Substitutions in a minibinder against bacterial V/A-type H+-transporting ATPase subunit F

Target sequence: MKMFLISDNTDTLTGMRLAGIEGIVLHQREEVLERLKQLIEDKDIGIILITELLAEKIRDELKEIRLSTATPIIVEIPDRHGSRRPLDFITGYIRESIGIKI

Starting binder sequence: MESEEEKEKRKRKREQLIDNLLAAAELIGKSIKKGEKKFEELRKNAGGGDDDDDKKLLRIFAEVVAIFKYVKKELLELAEILMKQQ

A model of the two together, with the target as the first chain:
Amino acid sequence: MKMFLISDNTDTLTGMRLAGIEGIVLHQREEVLERLKQLIEDKDIGIILITELLAEKIRDELKEIRLSTATPIIVEIPDRHGSRRPLDFITGYIRESIGIKI
Amino acid sequence: MESEEEKEKRKRKREQLIDNLLAAAELIGKSIKKGEKKFEELRKNAGGGDDDDDKKLLRIFAEVVAIFKYVKKELLELAEILMKQQ
Repeated sequence: MKMFLISDNTDTLTGMRLAGIEGIVLHQREEVLERLKQLIEDKDIGIILITELLAEKIRDELKEIRLSTATPIIVEIPDRHGSRRPLDFITGYIRESIGIKI
Repeated sequence: MESEEEKEKRKRKREQLIDNLLAAAELIGKSIKKGEKKFEELRKNAGGGDDDDDKKLLRIFAEVVAIFKYVKKELLELAEILMKQQ
């Protein structure tokens, strides 16, 4: 399985490429959604990394994807000036995949 | 009341998610090792003439490695939580 990055900035992409991770820089909600649909269909991609700024633009769609499929795993990552809330996506996976209240 | 078919579907989804989380954590672990090796190589270049662009690149890469260590830890914790559920 591979990882793929969707980033709002070039610094994150540069760092991920040095670690051997493919990625793209996008800024528009519609571009992110279109690319995400393509990545979900790619059986080689098991992890999608997305910066928190972009994740916020598609919050409702991320919830739907997490509910509907176990792969790829969508991980929200902080950018250099972003939020400190990586736990929010983990909690979302628990709620969406199990369908329970907490 | 949940039917047997619905119960089995939910169980399969949870098992698949657990397997994927463990595989993802392993993949991230390999990326951490690769990144640490690249970081060592970048520090070697700094020994002769350090400038601001080299320091920025080292910082960016150190931040990426730290993100991956955190994500790996969180994925393993999520897998553990799901394995303890029922």

Every structure and every effect on binding described here came from computation rather than experiment.

With the starting binder as the template, the first mutant changed N to T at position 20 and I to V at position 28 in helix 1, and F to W at position 68 in helix 2. N20 had touched target I73 and hydrogen-bonded to the target backbone at A70, I28 had met target M3, and F68 had rested against target M16, I21 and L49. The predicted effect on affinity was detrimental, and the template was kept. T20 lost the hydrogen bond, V28 still met M3, and W68 traded L49 for target A19. The binder's K56 also lost its salt bridge to target D11. The missing polar contacts or the bulkier ring may have been responsible.

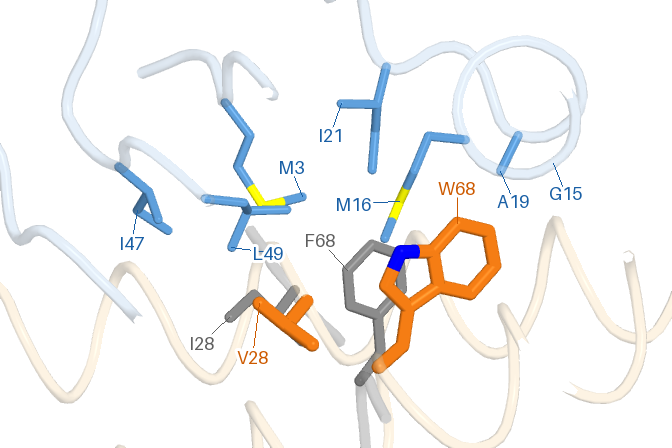
F to W at position 68 and I to V at position 28 near target M3, M16, I21 and L49, with old side chains gray, new ones orange and target residues blue. Each close-up shows one of several predicted models, with close polar atoms joined by dashes; the description keeps to bonds found in a majority of the models.

The next mutant changed F to L at position 68 and E to L at position 74, both in helix 2. F68 had lain against target M16, I21 and L49, while E74 had only grazed target L87 and I90. The pair appeared highly favorable to predicted binding, and this became the template. L68 retained M16 and I21, and L74 settled against target P86, F89 and I90. The binder's K13 gained a hydrogen bond to the target backbone at R66. Leucine plausibly suited both hydrophobic patches, though neither substitution was tested alone.

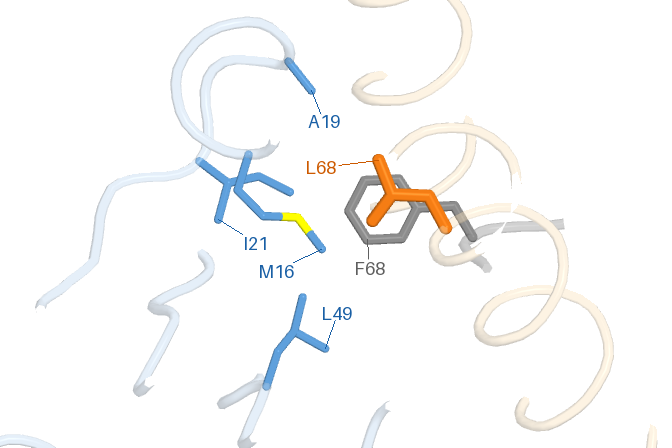
F to L at position 68, with target M16, A19, I21 and L49.

Then came S to A at position 31, E to D at position 40, L to Y at position 42 and V to T at position 64. S31 had touched target I21 and V64 target G15 and M16; the other two had no lasting contact. With these substitutions the binder was expected to grip more tightly, and all were carried forward. The four positions kept their contacts or lack of them, while binder I67 gained target M16 and K13 lost its new bond. Alanine's helix preference may have helped, but the contacts offered no clear explanation.

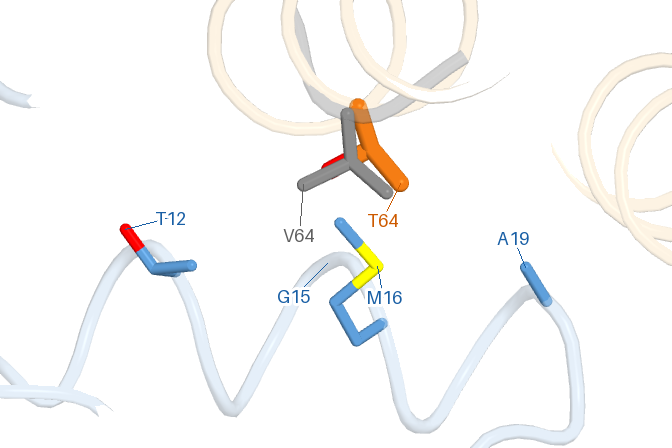
V to T at position 64, with target T12, G15, M16 and A19.

Another mutant combined L to K at position 21, F to D at position 61 and L to V at position 75. L21 had leaned on target I73, F61 had covered target L18, and L75 had brushed target I47, I73 and V75. The computed effect on affinity was harmful, so the template stood. The binder shifted, K21 and D61 made only faint contact, and the new valine met I73. Binder K13 lost its hydrogen bonds to the backbone of target L67 and S97. Charges facing hydrophobic surface were a likely cost.

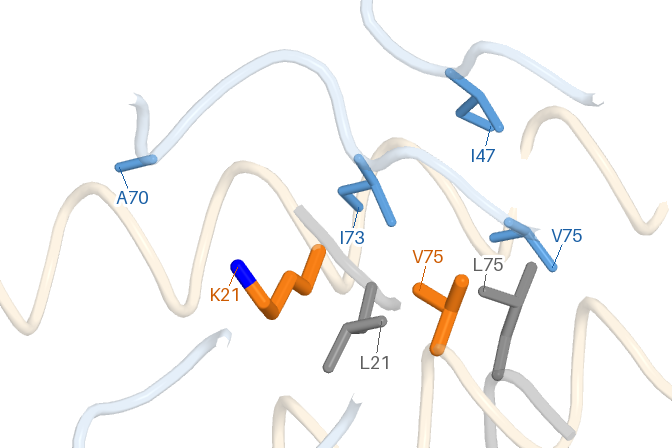
L to V at position 75 and L to K at position 21, with target I47, A70, I73 and V75.

In helix 1, a mutant changed L to Y at position 17, A to Y at position 24 and K to V at position 34. L17 had skimmed target A70, I73, Y93, S97 and I98, A24 had sat against target I47, and K34 against target A19 and G20. The set seemed unfavorable to modelled binding and was dropped. Y17 pressed on A70, I73 and I98, Y24 added target M1 and G46, and V34 lost touch. K13's backbone bonds disappeared again, suggesting that the rings had displaced the helix.

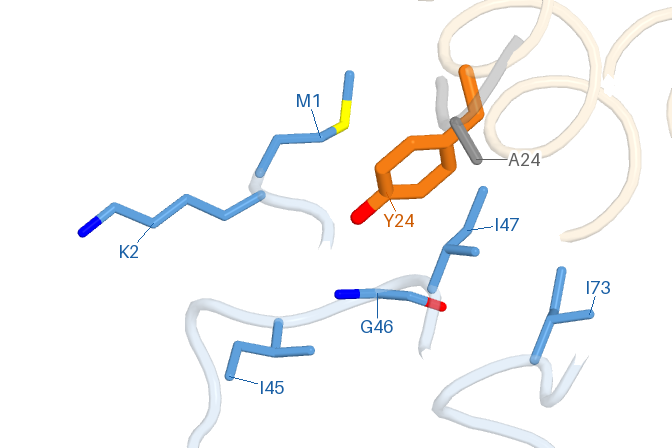
A to Y at position 24, with target M1, G46, I47 and I73.

The following substitutions were R to L at position 10, L to I at position 75 and L to Y at position 78. R10 had grazed target I98 and I100, L75 had lightly met target I47, I73 and V75, and L78 had nestled against target I90, Y93 and I94. This binder was predicted to hold more loosely than the template, which remained. L10 made no lasting contact, I75 only brushed target V75, and Y78 kept the same partners. K13's bonds were lost, perhaps because altered shapes in helix 2 changed how the binder sat.

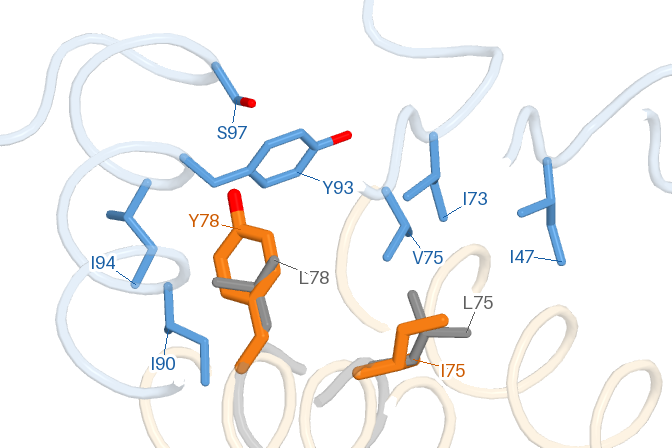
L to Y at position 78 and L to I at position 75, with target V75, I90, Y93 and I94.

Next were I to F at position 28, where isoleucine had touched target M3 and I47, and Y to F at position 70, where tyrosine had touched target P78. The expected effect on affinity was detrimental, and neither was kept. F28 added target L49 and F70 added target S83, but binder L68 left target I21 and binder V71 left L49. The ring at position 28 may have crowded its neighbors.

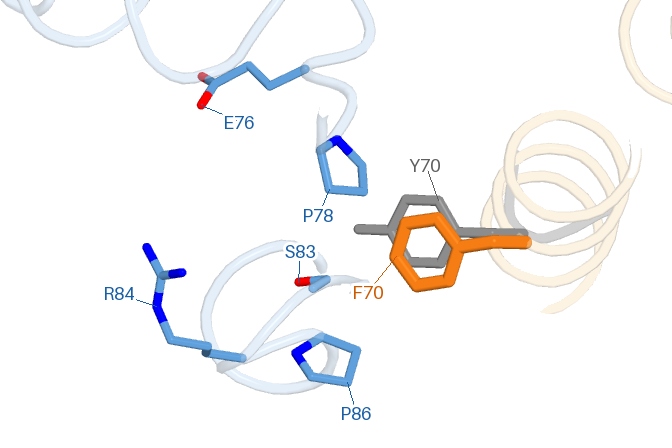
Y to F at position 70, with target P78, S83, R84 and P86.

A further mutant had R to Y at position 10, K to R at position 38 and E to D at position 77. R10 had been marginally near target I98 and I100, K38 had grazed target L18, and E77 had lain against target I90. These appeared inconsequential for predicted binding, leaving the template unchanged. Y10 made no stable contact, D77 drew back from I90, and R38 hydrogen-bonded to the backbone of L18, while K13 lost its bond to target S97. Small gains and losses may have cancelled.

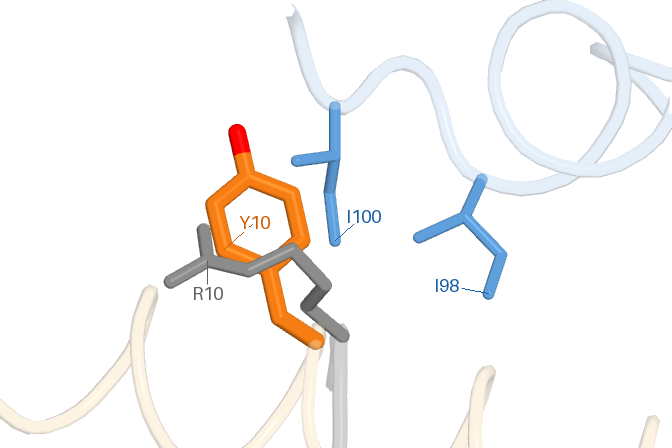
R to Y at position 10, with target I98 and I100.

The next set was N to K at position 20, L to A at position 21 and L to Y at position 68. N20 and L21 had both touched target I73, and L68 had met target M16 and I21. The modelled grip was looser than the template's, and the mutant was set aside. K20 added target T71, A21 receded, and Y68 added target A19 and a hydrogen bond to the backbone of M16. Binder K13 gained target R66, T69 and A70, but binder A23, I28 and A31 each lost contact with a partner. As with tryptophan, a large ring at position 68 may have pushed helix 1 away.

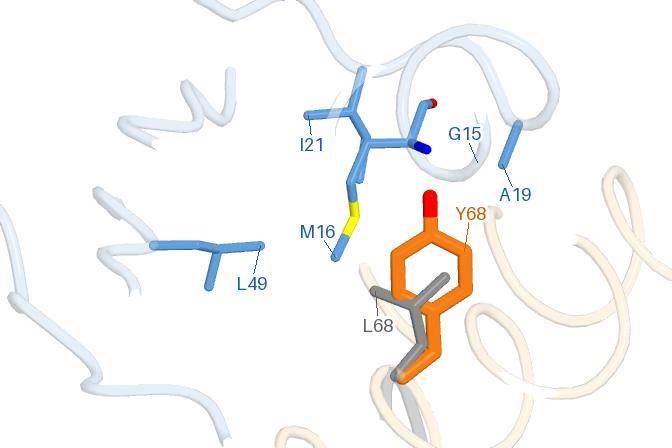
L to Y at position 68, with target M16, A19, I21 and L49.

One mutant paired L to F at position 21 with A to Y at position 24, where the old residues had touched target I73 and I47 respectively. The predicted effect on affinity was severely detrimental, and the template stayed. F21 kept I73, and Y24 spread over target M1, G46, I47 and I73. Binder K13 lost its backbone bonds and Q16 left target A70. There was probably too little room here for two rings.

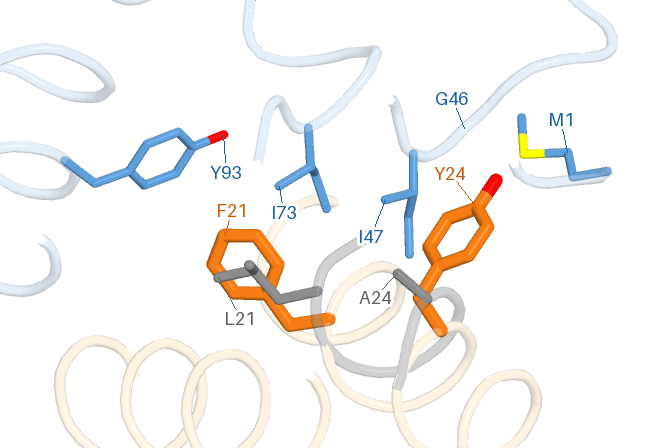
A to Y at position 24 and L to F at position 21, with target M1, G46, I47 and I73.

Another changed A to S at position 24, K to R at position 34, L to Y at position 75 and L to R at position 82. A24 had met target I47, K34 target A19 and G20, and L82 target I94, while L75 had skimmed target I47, I73 and V75. The combination seemed strongly unfavorable to computed binding and was discarded. S24 kept I47, R34 hydrogen-bonded to the backbone of A19, Y75 pressed harder on its partners, and R82 lost contact. The binder moved and K13's bonds broke. Bulk at position 75 and lost hydrophobic cover on I94 were plausible causes.

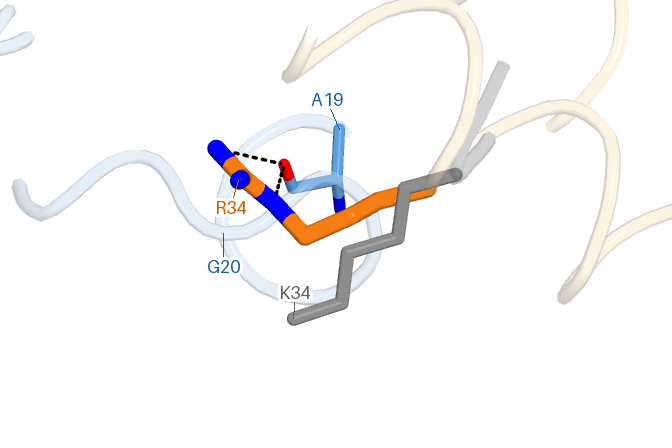
K to R at position 34, with target A19 and G20 and the old binder overlaid on the new pose.

Then followed R to L at position 10, A to I at position 31, L to P at position 68 and E to K at position 77. R10 had brushed target I98 and I100, A31 had touched target I21, L68 target M16 and I21, and E77 target I90. The binder was expected to grip far more loosely, so the template was retained. L10 stayed marginal, K77 kept I90, I31 added target M3, and P68 kept only M16. Binder A23, L27 and I28 lost contacts. Proline, lacking a backbone NH, probably disturbed helix 2.

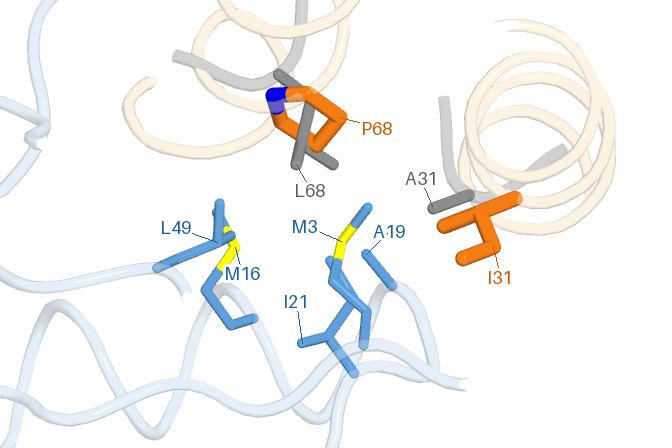
A to I at position 31 and L to P at position 68, with target M3, M16, I21 and L49.

The next mutant carried L to A at position 21, G to A at position 35 and I to T at position 67. L21 had rested on target I73, G35 had grazed target A19, and I67 had met target M16, I77 and P78. The computed effect on affinity was beneficial, and this became the template. A21 receded from I73, A35 closed on A19, and T67 gave up P78. Binder K13 gained a hydrogen bond to the backbone of target R66 and contact with T69 and A70. It had done so in the earlier A21 mutant too, so the smaller residue may have let this end of the helix approach, although that had not sufficed alongside K20 and Y68.

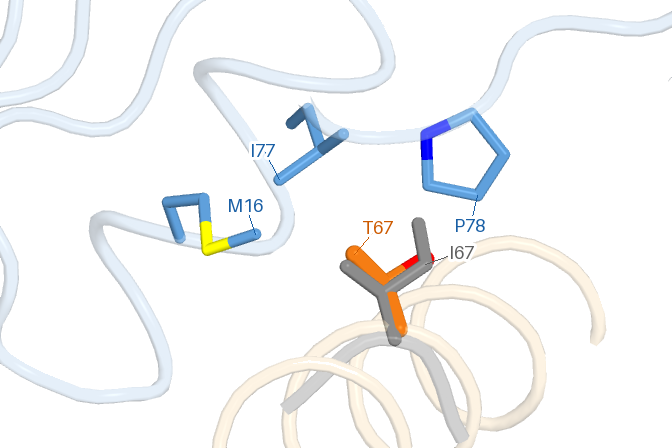
I to T at position 67, with target M16, I77 and P78.

This template received K to R at position 56 and L to K at position 74. K56 had formed a salt bridge with target D11, and L74 had lain against target F89 and I90. The pair seemed to make little difference to predicted binding and was not adopted. R56 preserved the bridge, and K74 kept both partners while forming a salt bridge with target D88. Lysine's long aliphatic stem probably stood in for leucine. Any gain may have been offset as binder K13 left target S97 and binder R59 neared the like-charged target R80.

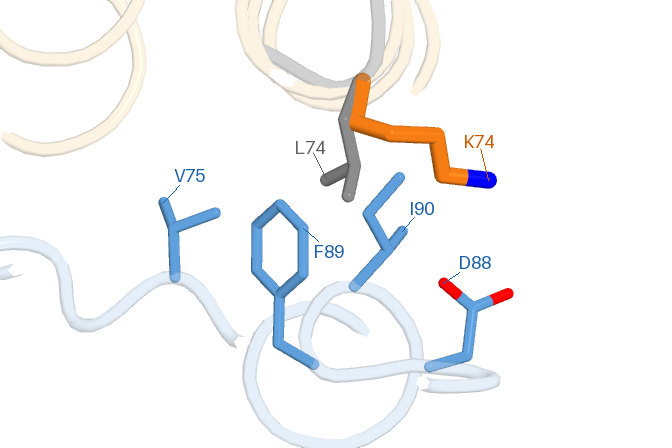
L to K at position 74, with target D88, F89 and I90.

Next came K to S at position 13, A to K at position 21, A to S at position 24 and L to F at position 57. K13 had hydrogen-bonded to the backbone of target R66, L67 and S97, A24 had touched target I47, and A21 and L57 had grazed target I73 and L18 respectively. The modelled hold was weaker, and the template stood. K21 and F57 made firmer contact and S24 kept I47, but S13 reached nothing, and binder R10, R14 and L17 lost contacts. Serine was probably too short to replace the lysine.

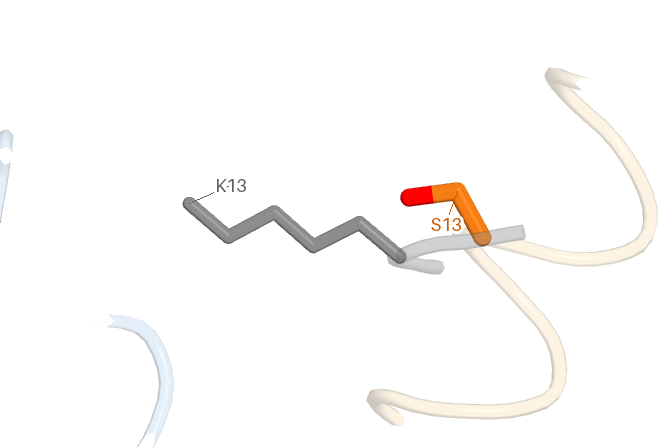
K to S at position 13, with the old binder overlaid on the new pose and no target residue near enough to draw.

Another mutant changed L to R at position 27, where leucine had covered target M1 and M3, and Q to M at position 85, where glutamine had touched target I102. No real effect on affinity was predicted, and the template was kept. R27 retained both partners and hydrogen-bonded to the backbone of M1, while M85 added target I94 and I100. The extra contacts brought no evident benefit, perhaps because these sites were partly exposed.

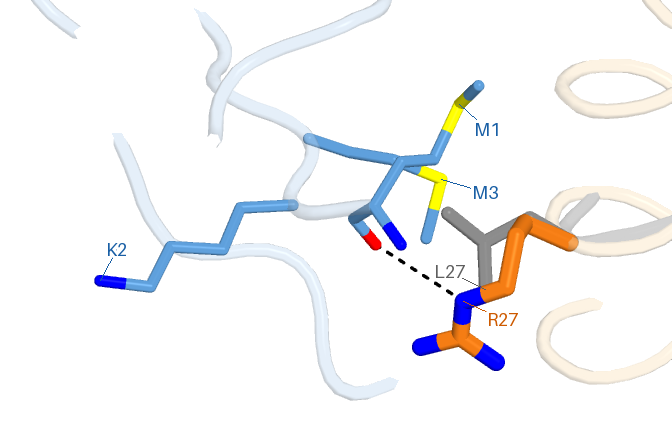
L to R at position 27, with target M1, K2 and M3.

A further set was R to Q at position 10, A to P at position 31, A to S at position 35 and L to V at position 78. R10 had met target I98, A31 target A19 and I21, A35 target A19, and L78 target I90 and I94. It appeared unfavorable to computed binding and was dropped. Q10 and S35 retained only faint contact, P31 kept just I21, and V78 just I90. Proline probably strained helix 1, and valine seemed too short to reach I94.

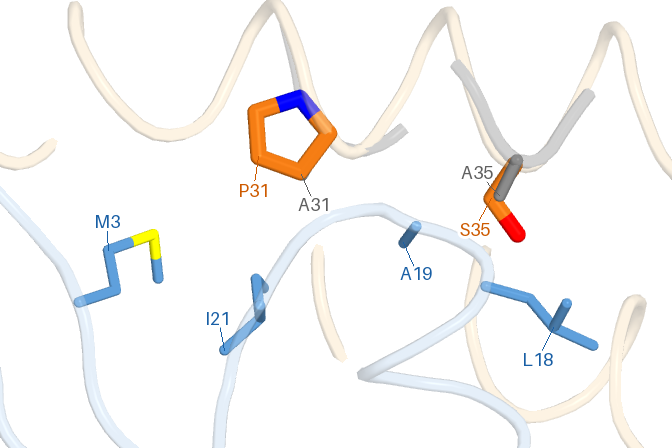
A to P at position 31 and A to S at position 35, with target L18, A19 and I21.

The next mutant combined Q to A at position 16, N to A at position 20, K to R at position 34 and I to V at position 81. Q16 had touched target A70, N20 target I73, K34 target A19 and G20, and I81 target I94. This binder was expected to grip about as tightly as the template, which stayed. A16 drew back, A20 and R34 kept their partners, and V81 added target I90. The polar side chains at positions 16 and 20 had apparently contributed little in this template.

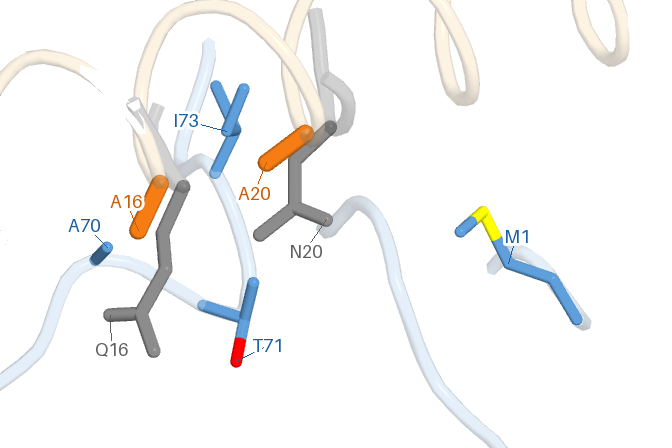
N to A at position 20 and Q to A at position 16, with target A70, T71 and I73.

The best design was therefore the template reached with A21, A35 and T67, which also carried A31, D40, Y42, T64, L68 and L74. Its modelled interface was confident, and it was predicted to bind far better than the starting design.

Final binder sequence: MESEEEKEKRKRKREQLIDNALAAAELIGKAIKKAEKKFDEYRKNAGGGDDDDDKKLLRIFAETVATLKYVKKLLLELAEILMKQQ

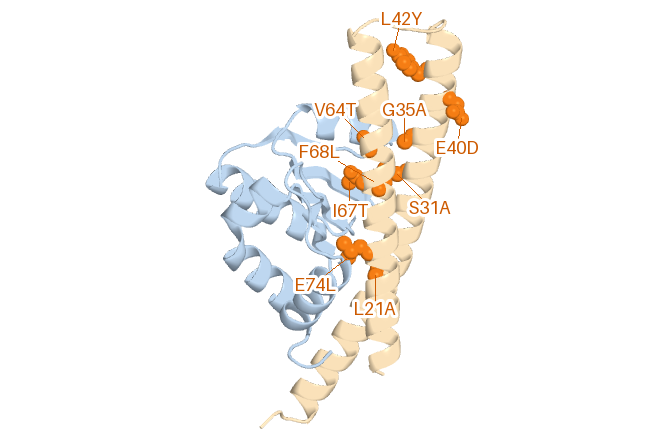
The whole final complex, with the target pale blue, the binder pale orange and side chains that differ from the start as orange spheres.

Because substitutions always came in groups, preferences at single positions remained inferences. The predictions favored small residues where helix 1 lay close to the target, with alanine at binder positions 21, 24, 31 and 35 facing target I73, I47, I21 and A19. They favored medium aliphatic residues in the hydrophobic core: I28 against target M3, L68 against M16 and I21, L75 against I47 and I73, and L78 and L82 against I94. Threonine was accommodated at positions 64 and 67, beside target M16.

Toward the edges, the predictions favored a long lysine at binder position 13 to reach the target backbone around R66 and L67. Lysine or arginine served at position 56 opposite target D11, as did leucine or lysine at position 74 over target F89 and I90, while positions 16, 27 and 85 tolerated change. They weighed against new aromatic rings at positions 21, 24, 28, 68, 75 and 78, proline within either helix, and charges at positions 21, 61 and 82. Added contacts often failed to improve predicted binding, especially when K13 was pulled off the target backbone.